# Substitutions in a minibinder against a MarR family regulator

The target was a bacterial DNA-binding transcriptional regulator of the MarR family.

Target sequence: MTRARISTPALESVVADLTLAIGQLLRRLRSEAHPGELNLSQASVLARLAREGPLTTADLARAESMKPQSMKAILAILEEAGCVERQPHPTDGRQILFVPTPKGLEERKRRTAAKREWLVDALAGLDQAEIDALAAAIPIIKRLGDS

Starting binder sequence: SSERKKEEEKAFKKFVEKNYDYYYNRFKKKFFKEYPELSDEEKEEKFKKRVYNILEIGFFIYLLFDDFDLSLFQ

All structures and binding changes were predicted by computation, not measured.

## 1. R26K

The predicted result of R26K was unchanged binding. In the binder's first helix, lysine kept arginine's positive charge and its salt bridge with target D121. The starting sequence remained the working design.

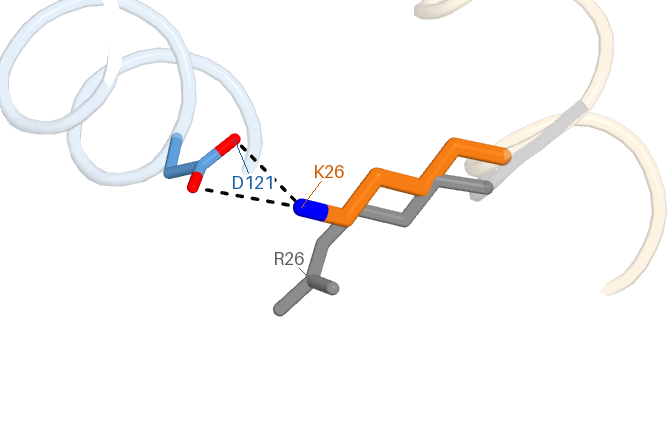
R26K beside target D121, with the old side chain gray, the new one orange and the target residue blue. Dashes in these pictures mark polar contacts in a single prediction; some don't hold up in repeat predictions, and the text doesn't count them.

## 2. R50K and L72D

R50K with L72D tied the working design in predicted binding and was not kept. In helix 2, binder K50 lost arginine's hydrogen bonds to target Q128 and the L126 backbone. Binder loop residue 72 traded packing against target T112 for a salt bridge with R108, possibly offsetting that loss.

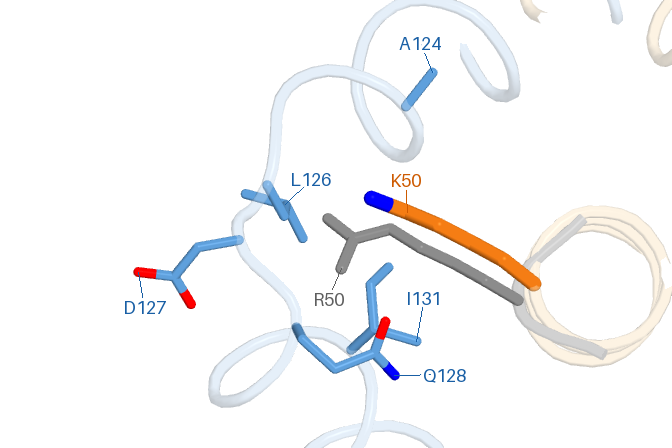
R50K near target L126, Q128 and I131.

## 3. D69R

When D69R was introduced, modelled binding stayed about the same. Reversing this loop charge removed a salt bridge with target R108, while binder R26 gained one with target E117. The original bridge therefore seemed dispensable or replaceable. The substitution was not retained.

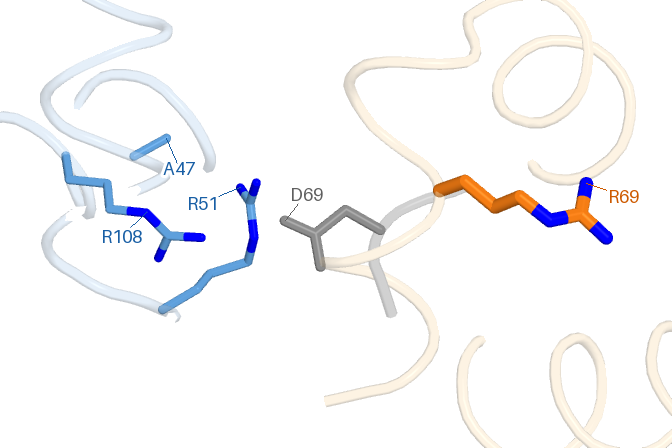
D69R with target A47, R51 and R108.

## 4. F65L and L72Y

F65L and L72Y were predicted to leave binding about as tight as before, and neither was kept. In the binder's loop, the smaller L65 still packed against target L26 and L29 but no longer against R30 or K115. Binder Y72 only grazed target T112, where leucine had packed.

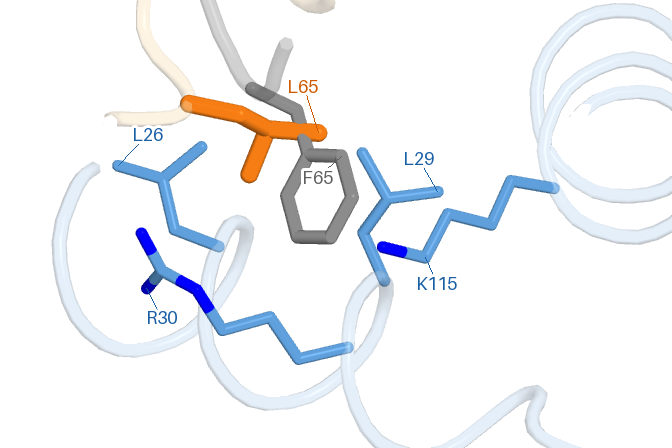
F65L with target L26, L29, R30 and K115.

## 5. L55M and D69Y

Next to the working design, the L55M and D69Y variant was predicted to bind worse, and it was dropped. Binder L55, in helix 2, had scarcely reached target V120, while binder D69 had paired with target R108. The variant could not be placed reliably, leaving the cause unclear.

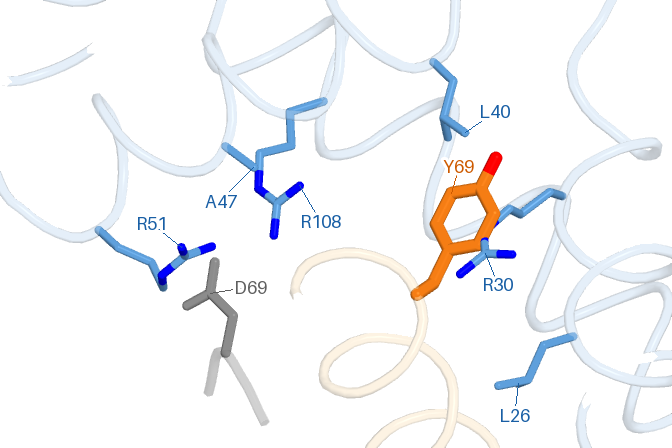
D69Y, with the variant laid onto the earlier design's pose, near target R51 and R108.

## 6. R26I and F60W

Following R26I and F60W, computed binding was weaker, and both were discarded. Isoleucine could not preserve the salt bridge with target D121, and tryptophan may have been too bulky where binder F60, in helix 2, met target I138, I141 and K142. Without a dependable pose, neither explanation could be confirmed.

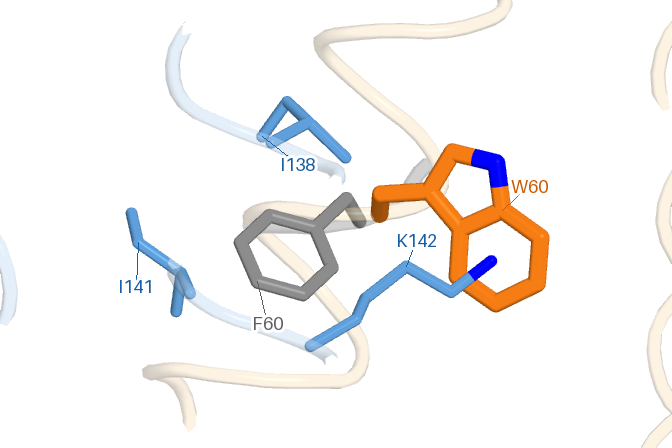
F60W with target I138, I141 and K142.

## 7. F65D

The predicted result of F65D was improved binding. The loop phenylalanine had rested against target L26, L29, R30 and K115, whereas aspartate formed salt bridges with R30 and K115. These basic residues apparently favored a complementary charge over an aromatic ring. Binder D66 lost its own bridge to target K115, and binder Y23 gained a hydrogen bond and packing with target R116. This variant became the working design.

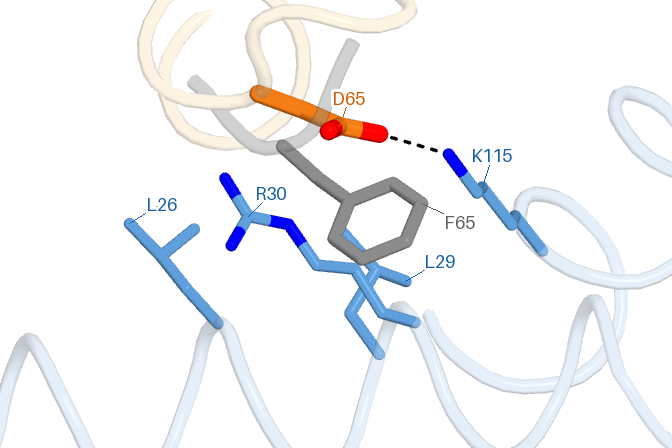
F65D with target L26, L29, R30 and K115.

## 8. L64Y

Between L64Y and the working design, the predicted advantage went to the working design, which was kept. Both side chains packed against target L26 from helix 2, so the contacts did not explain the decline. The larger, more polar tyrosine may have suited this hydrophobic spot less well.

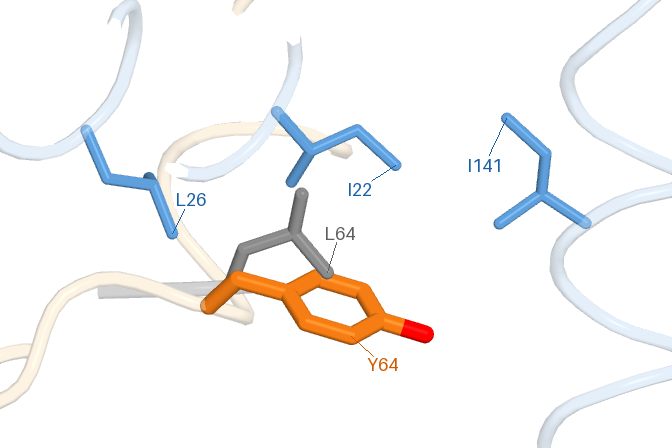
L64Y with target I22, L26 and I141.

## 9. N19D and I57L

When N19D and I57L were introduced, modelled binding weakened greatly, and the pair was rejected. In helix 1, binder D19 replaced a hydrogen bond to target R116 with a salt bridge and packing, while binder Y23 and Y62 lost their hydrogen bonds to that arginine. In helix 2, binder L57 still met target L123, I131, L134 and I138 but lost A135. Either substitution could have been responsible.

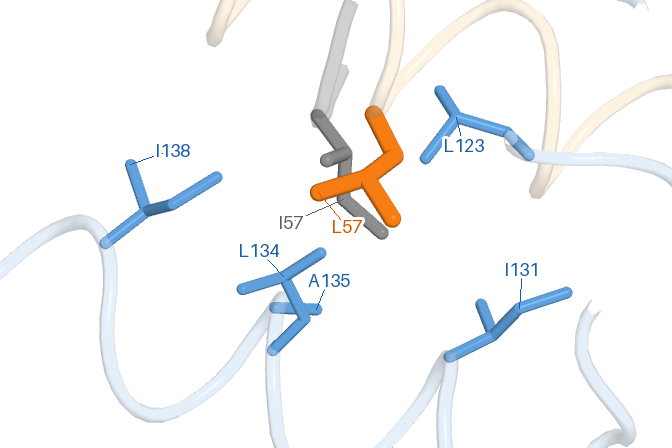
I57L with target L123, I131, L134, A135 and I138.

## 10. R50N and I57T

R50N and I57T were predicted to leave binding far less tight, and neither was kept. No reliable pose emerged. Asparagine was probably too short to reproduce arginine's hydrogen bonds to target L126 and Q128, and threonine would bring a hydroxyl into the hydrophobic patch that binder I57 had occupied.

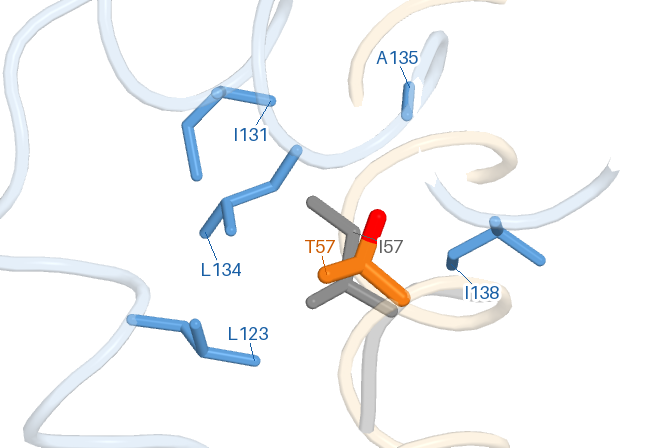
I57T with target L123, I131, L134, A135 and I138.

## 11. F15E

Compared with the working design, the F15E variant was predicted to bind worse, and it was set aside. In helix 1, glutamate formed a salt bridge with target R116, which phenylalanine had only brushed. As in design 9, binder Y23 and Y62 lost their hydrogen bonds to that arginine, suggesting that a new acidic partner disturbed the arrangement around it.

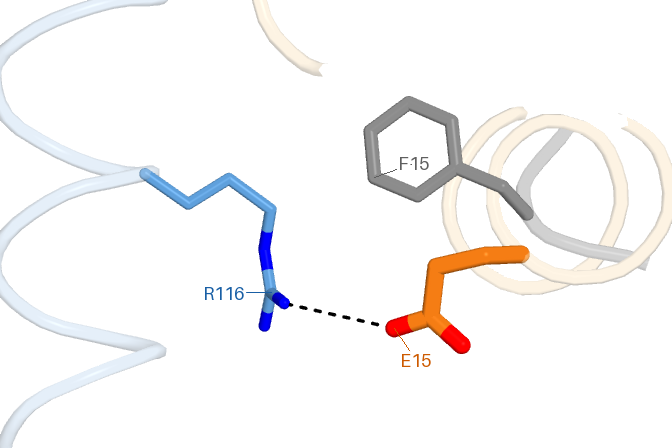
F15E beside target R116.

## 12. R26K

Following R26K, now alongside F65D, computed binding was stronger. Lysine made the same salt bridges with target E117 and D121 as arginine, so the contacts did not explain the gain. The tie in design 1 suggested that the effect depended on the rest of the binder. The working design now carried R26K and F65D.

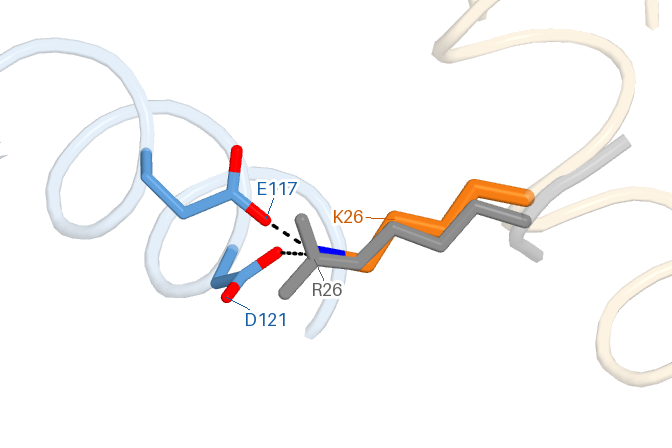
R26K with target E117 and D121.

## 13. K5E

The predicted result of K5E was essentially unaffected binding, and it was not adopted. A salt bridge from helix 1 to target D146 gave way to two neighboring negative charges, implying that this pairing contributed little.

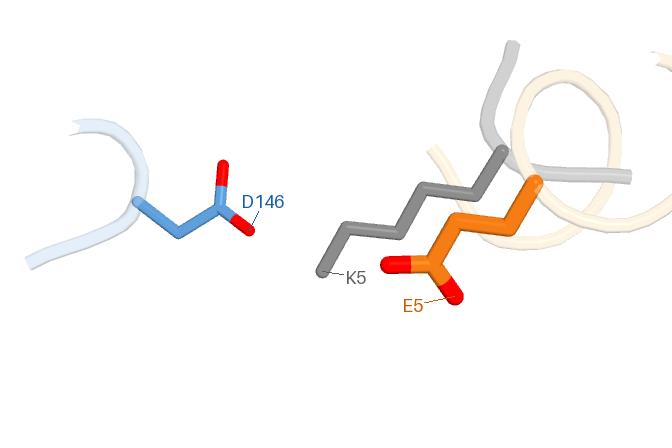
K5E beside target D146.

## 14. N53F

Between N53F and the working design, predicted binding heavily favored the latter, which was kept. In helix 2, asparagine had lightly touched target I131, D132 and A135, and phenylalanine merely skimmed I131. Binder Y23 lost its hydrogen bonds to target R116 and E117, and binder K26 its bridge to target E117, so the bulky ring may have shifted the binder.

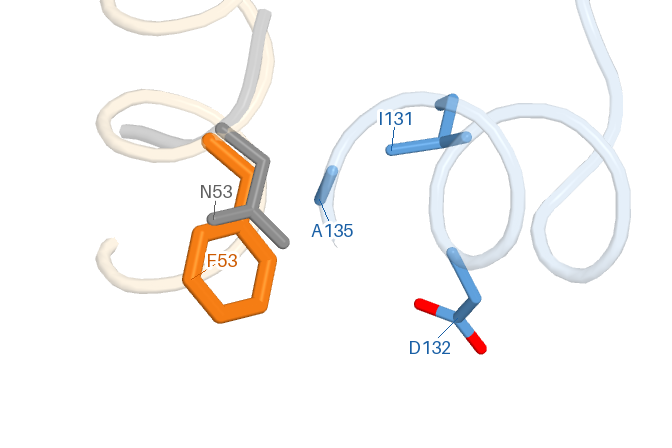
N53F with target I131, D132 and A135.

## 15. I57Y and D66Y

When I57Y and D66Y were introduced, modelled binding fell sharply, and both were dropped. The variant's placement was uncertain. Tyrosine may have overfilled the hydrophobic site of binder I57, and at loop position 66 it could not maintain the salt bridge with target R30.

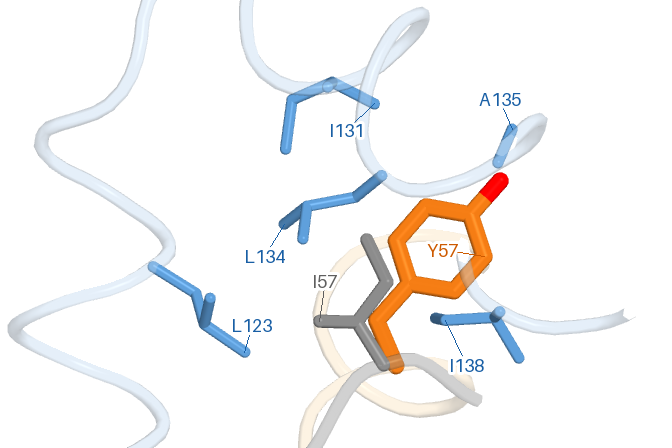
I57Y with target L123, I131, L134, A135 and I138.

## 16. D66N

D66N was expected to leave binding about as tight as before and was not carried forward. Asparagine gave up the bridge with target R30 and only grazed K115. This charge thus seemed unnecessary, pointing to added bulk as the likelier problem in design 15.

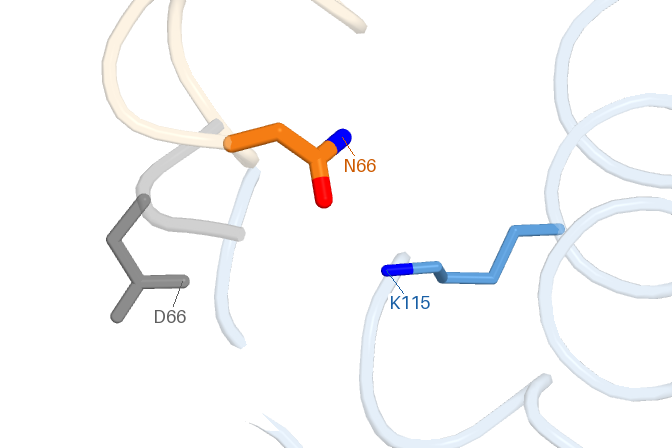
D66N near target K115, with the old binder laid onto the new pose.

## 17. K30H

Next to the working design, the K30H variant was predicted to bind about equally well, and it was not kept. Binder K30, in helix 1, had hardly touched target A124 and G125, and histidine made no consistent contact, so there was probably little to lose.

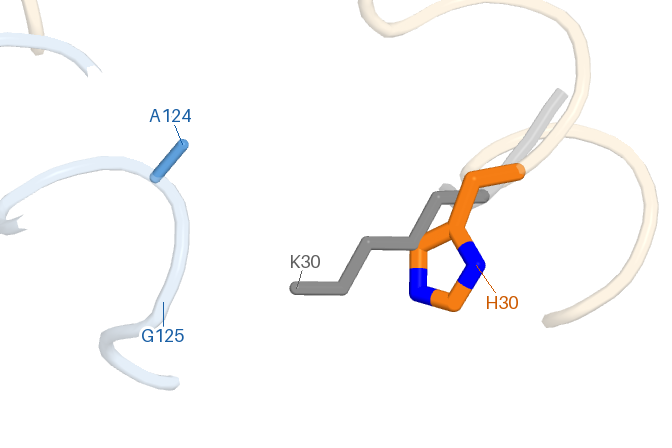
K30H with target A124 and G125.

## 18. G58A and Y62L

Following G58A and Y62L, computed binding was stronger. In helix 2, binder A58 packed against target L119, which glycine had scarcely reached. Binder position 62 gave up packing with target R116 and hydrogen bonds to the T112 and R116 backbones, settling instead against target L29 and L119. Closer hydrophobic packing plausibly explained the gain, although neither substitution was tested alone. Both entered the working design.

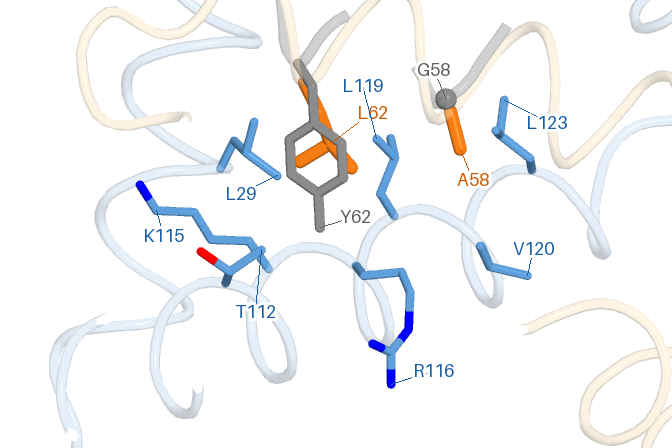
Y62L and G58A with target L29, T112, R116 and L119.

## 19. Y23F and I54Y

The predicted result of Y23F with I54Y was poorer binding, and neither was retained. Lacking a hydroxyl, binder F23 packed against target R116 and V120 but lost the hydrogen bonds to R116 and E117. In helix 2, binder Y54 kept contact with target L123 and exchanged A124 for I131. Binder K26 also lost its bridge to target E117. Lost polar contacts, added bulk or both may have been responsible.

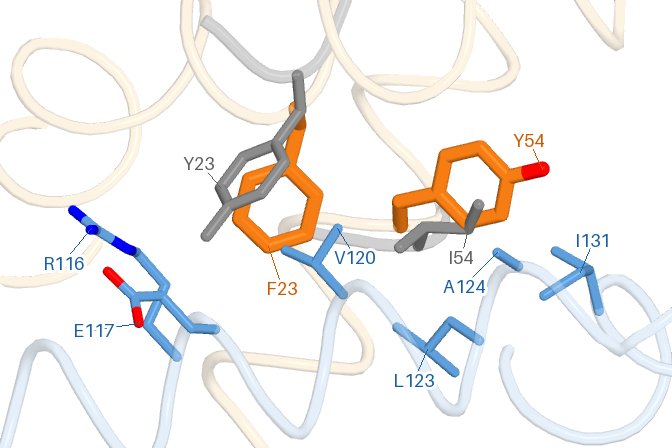
Y23F and I54Y with target R116, E117, V120, L123 and I131.

## Final design and target preferences

Design 18, carrying R26K, G58A, Y62L and F65D, was the best overall. It was predicted to bind far better than the starting sequence, with a confidently modelled interface.

Final binder sequence: SSERKKEEEKAFKKFVEKNYDYYYNKFKKKFFKEYPELSDEEKEEKFKKRVYNILEIAFFILLLDDDFDLSLFQ

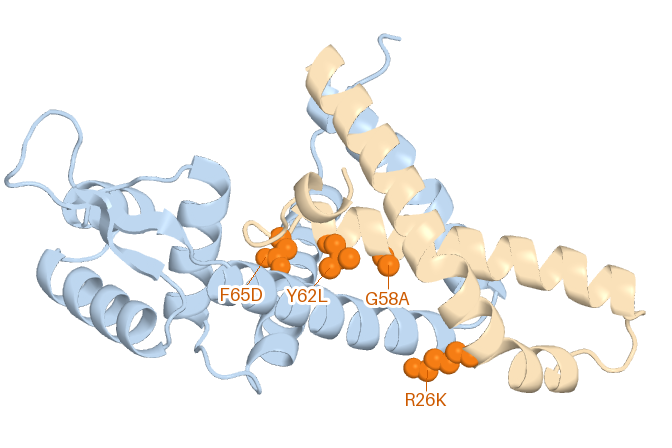
The final complex, with the target pale blue, the binder pale orange and side chains differing from the start as orange spheres.

The predictions favored a closely fitted hydrophobic face on binder helix 2, with I54, I57, F60, I61 and L64 accompanied by the A58 and L62 pair against target L119. Every replacement of binder I57 fared far worse, although none was tested alone. Larger aromatic residues were disfavored at binder positions 53 and 64 and, in paired substitutions, at 54, 57 and 60.

Around that face, the predictions favored aspartate at binder position 65 for target R30 and K115, lysine at binder position 26 for target E117 and D121, and apparently a hydrogen-bonding tyrosine at binder position 23. Charges at binder positions 5, 30, 66 and 69 mattered little individually. The models argued against adding acidic side chains beside target R116, where new salt bridges came at the expense of existing hydrogen bonds.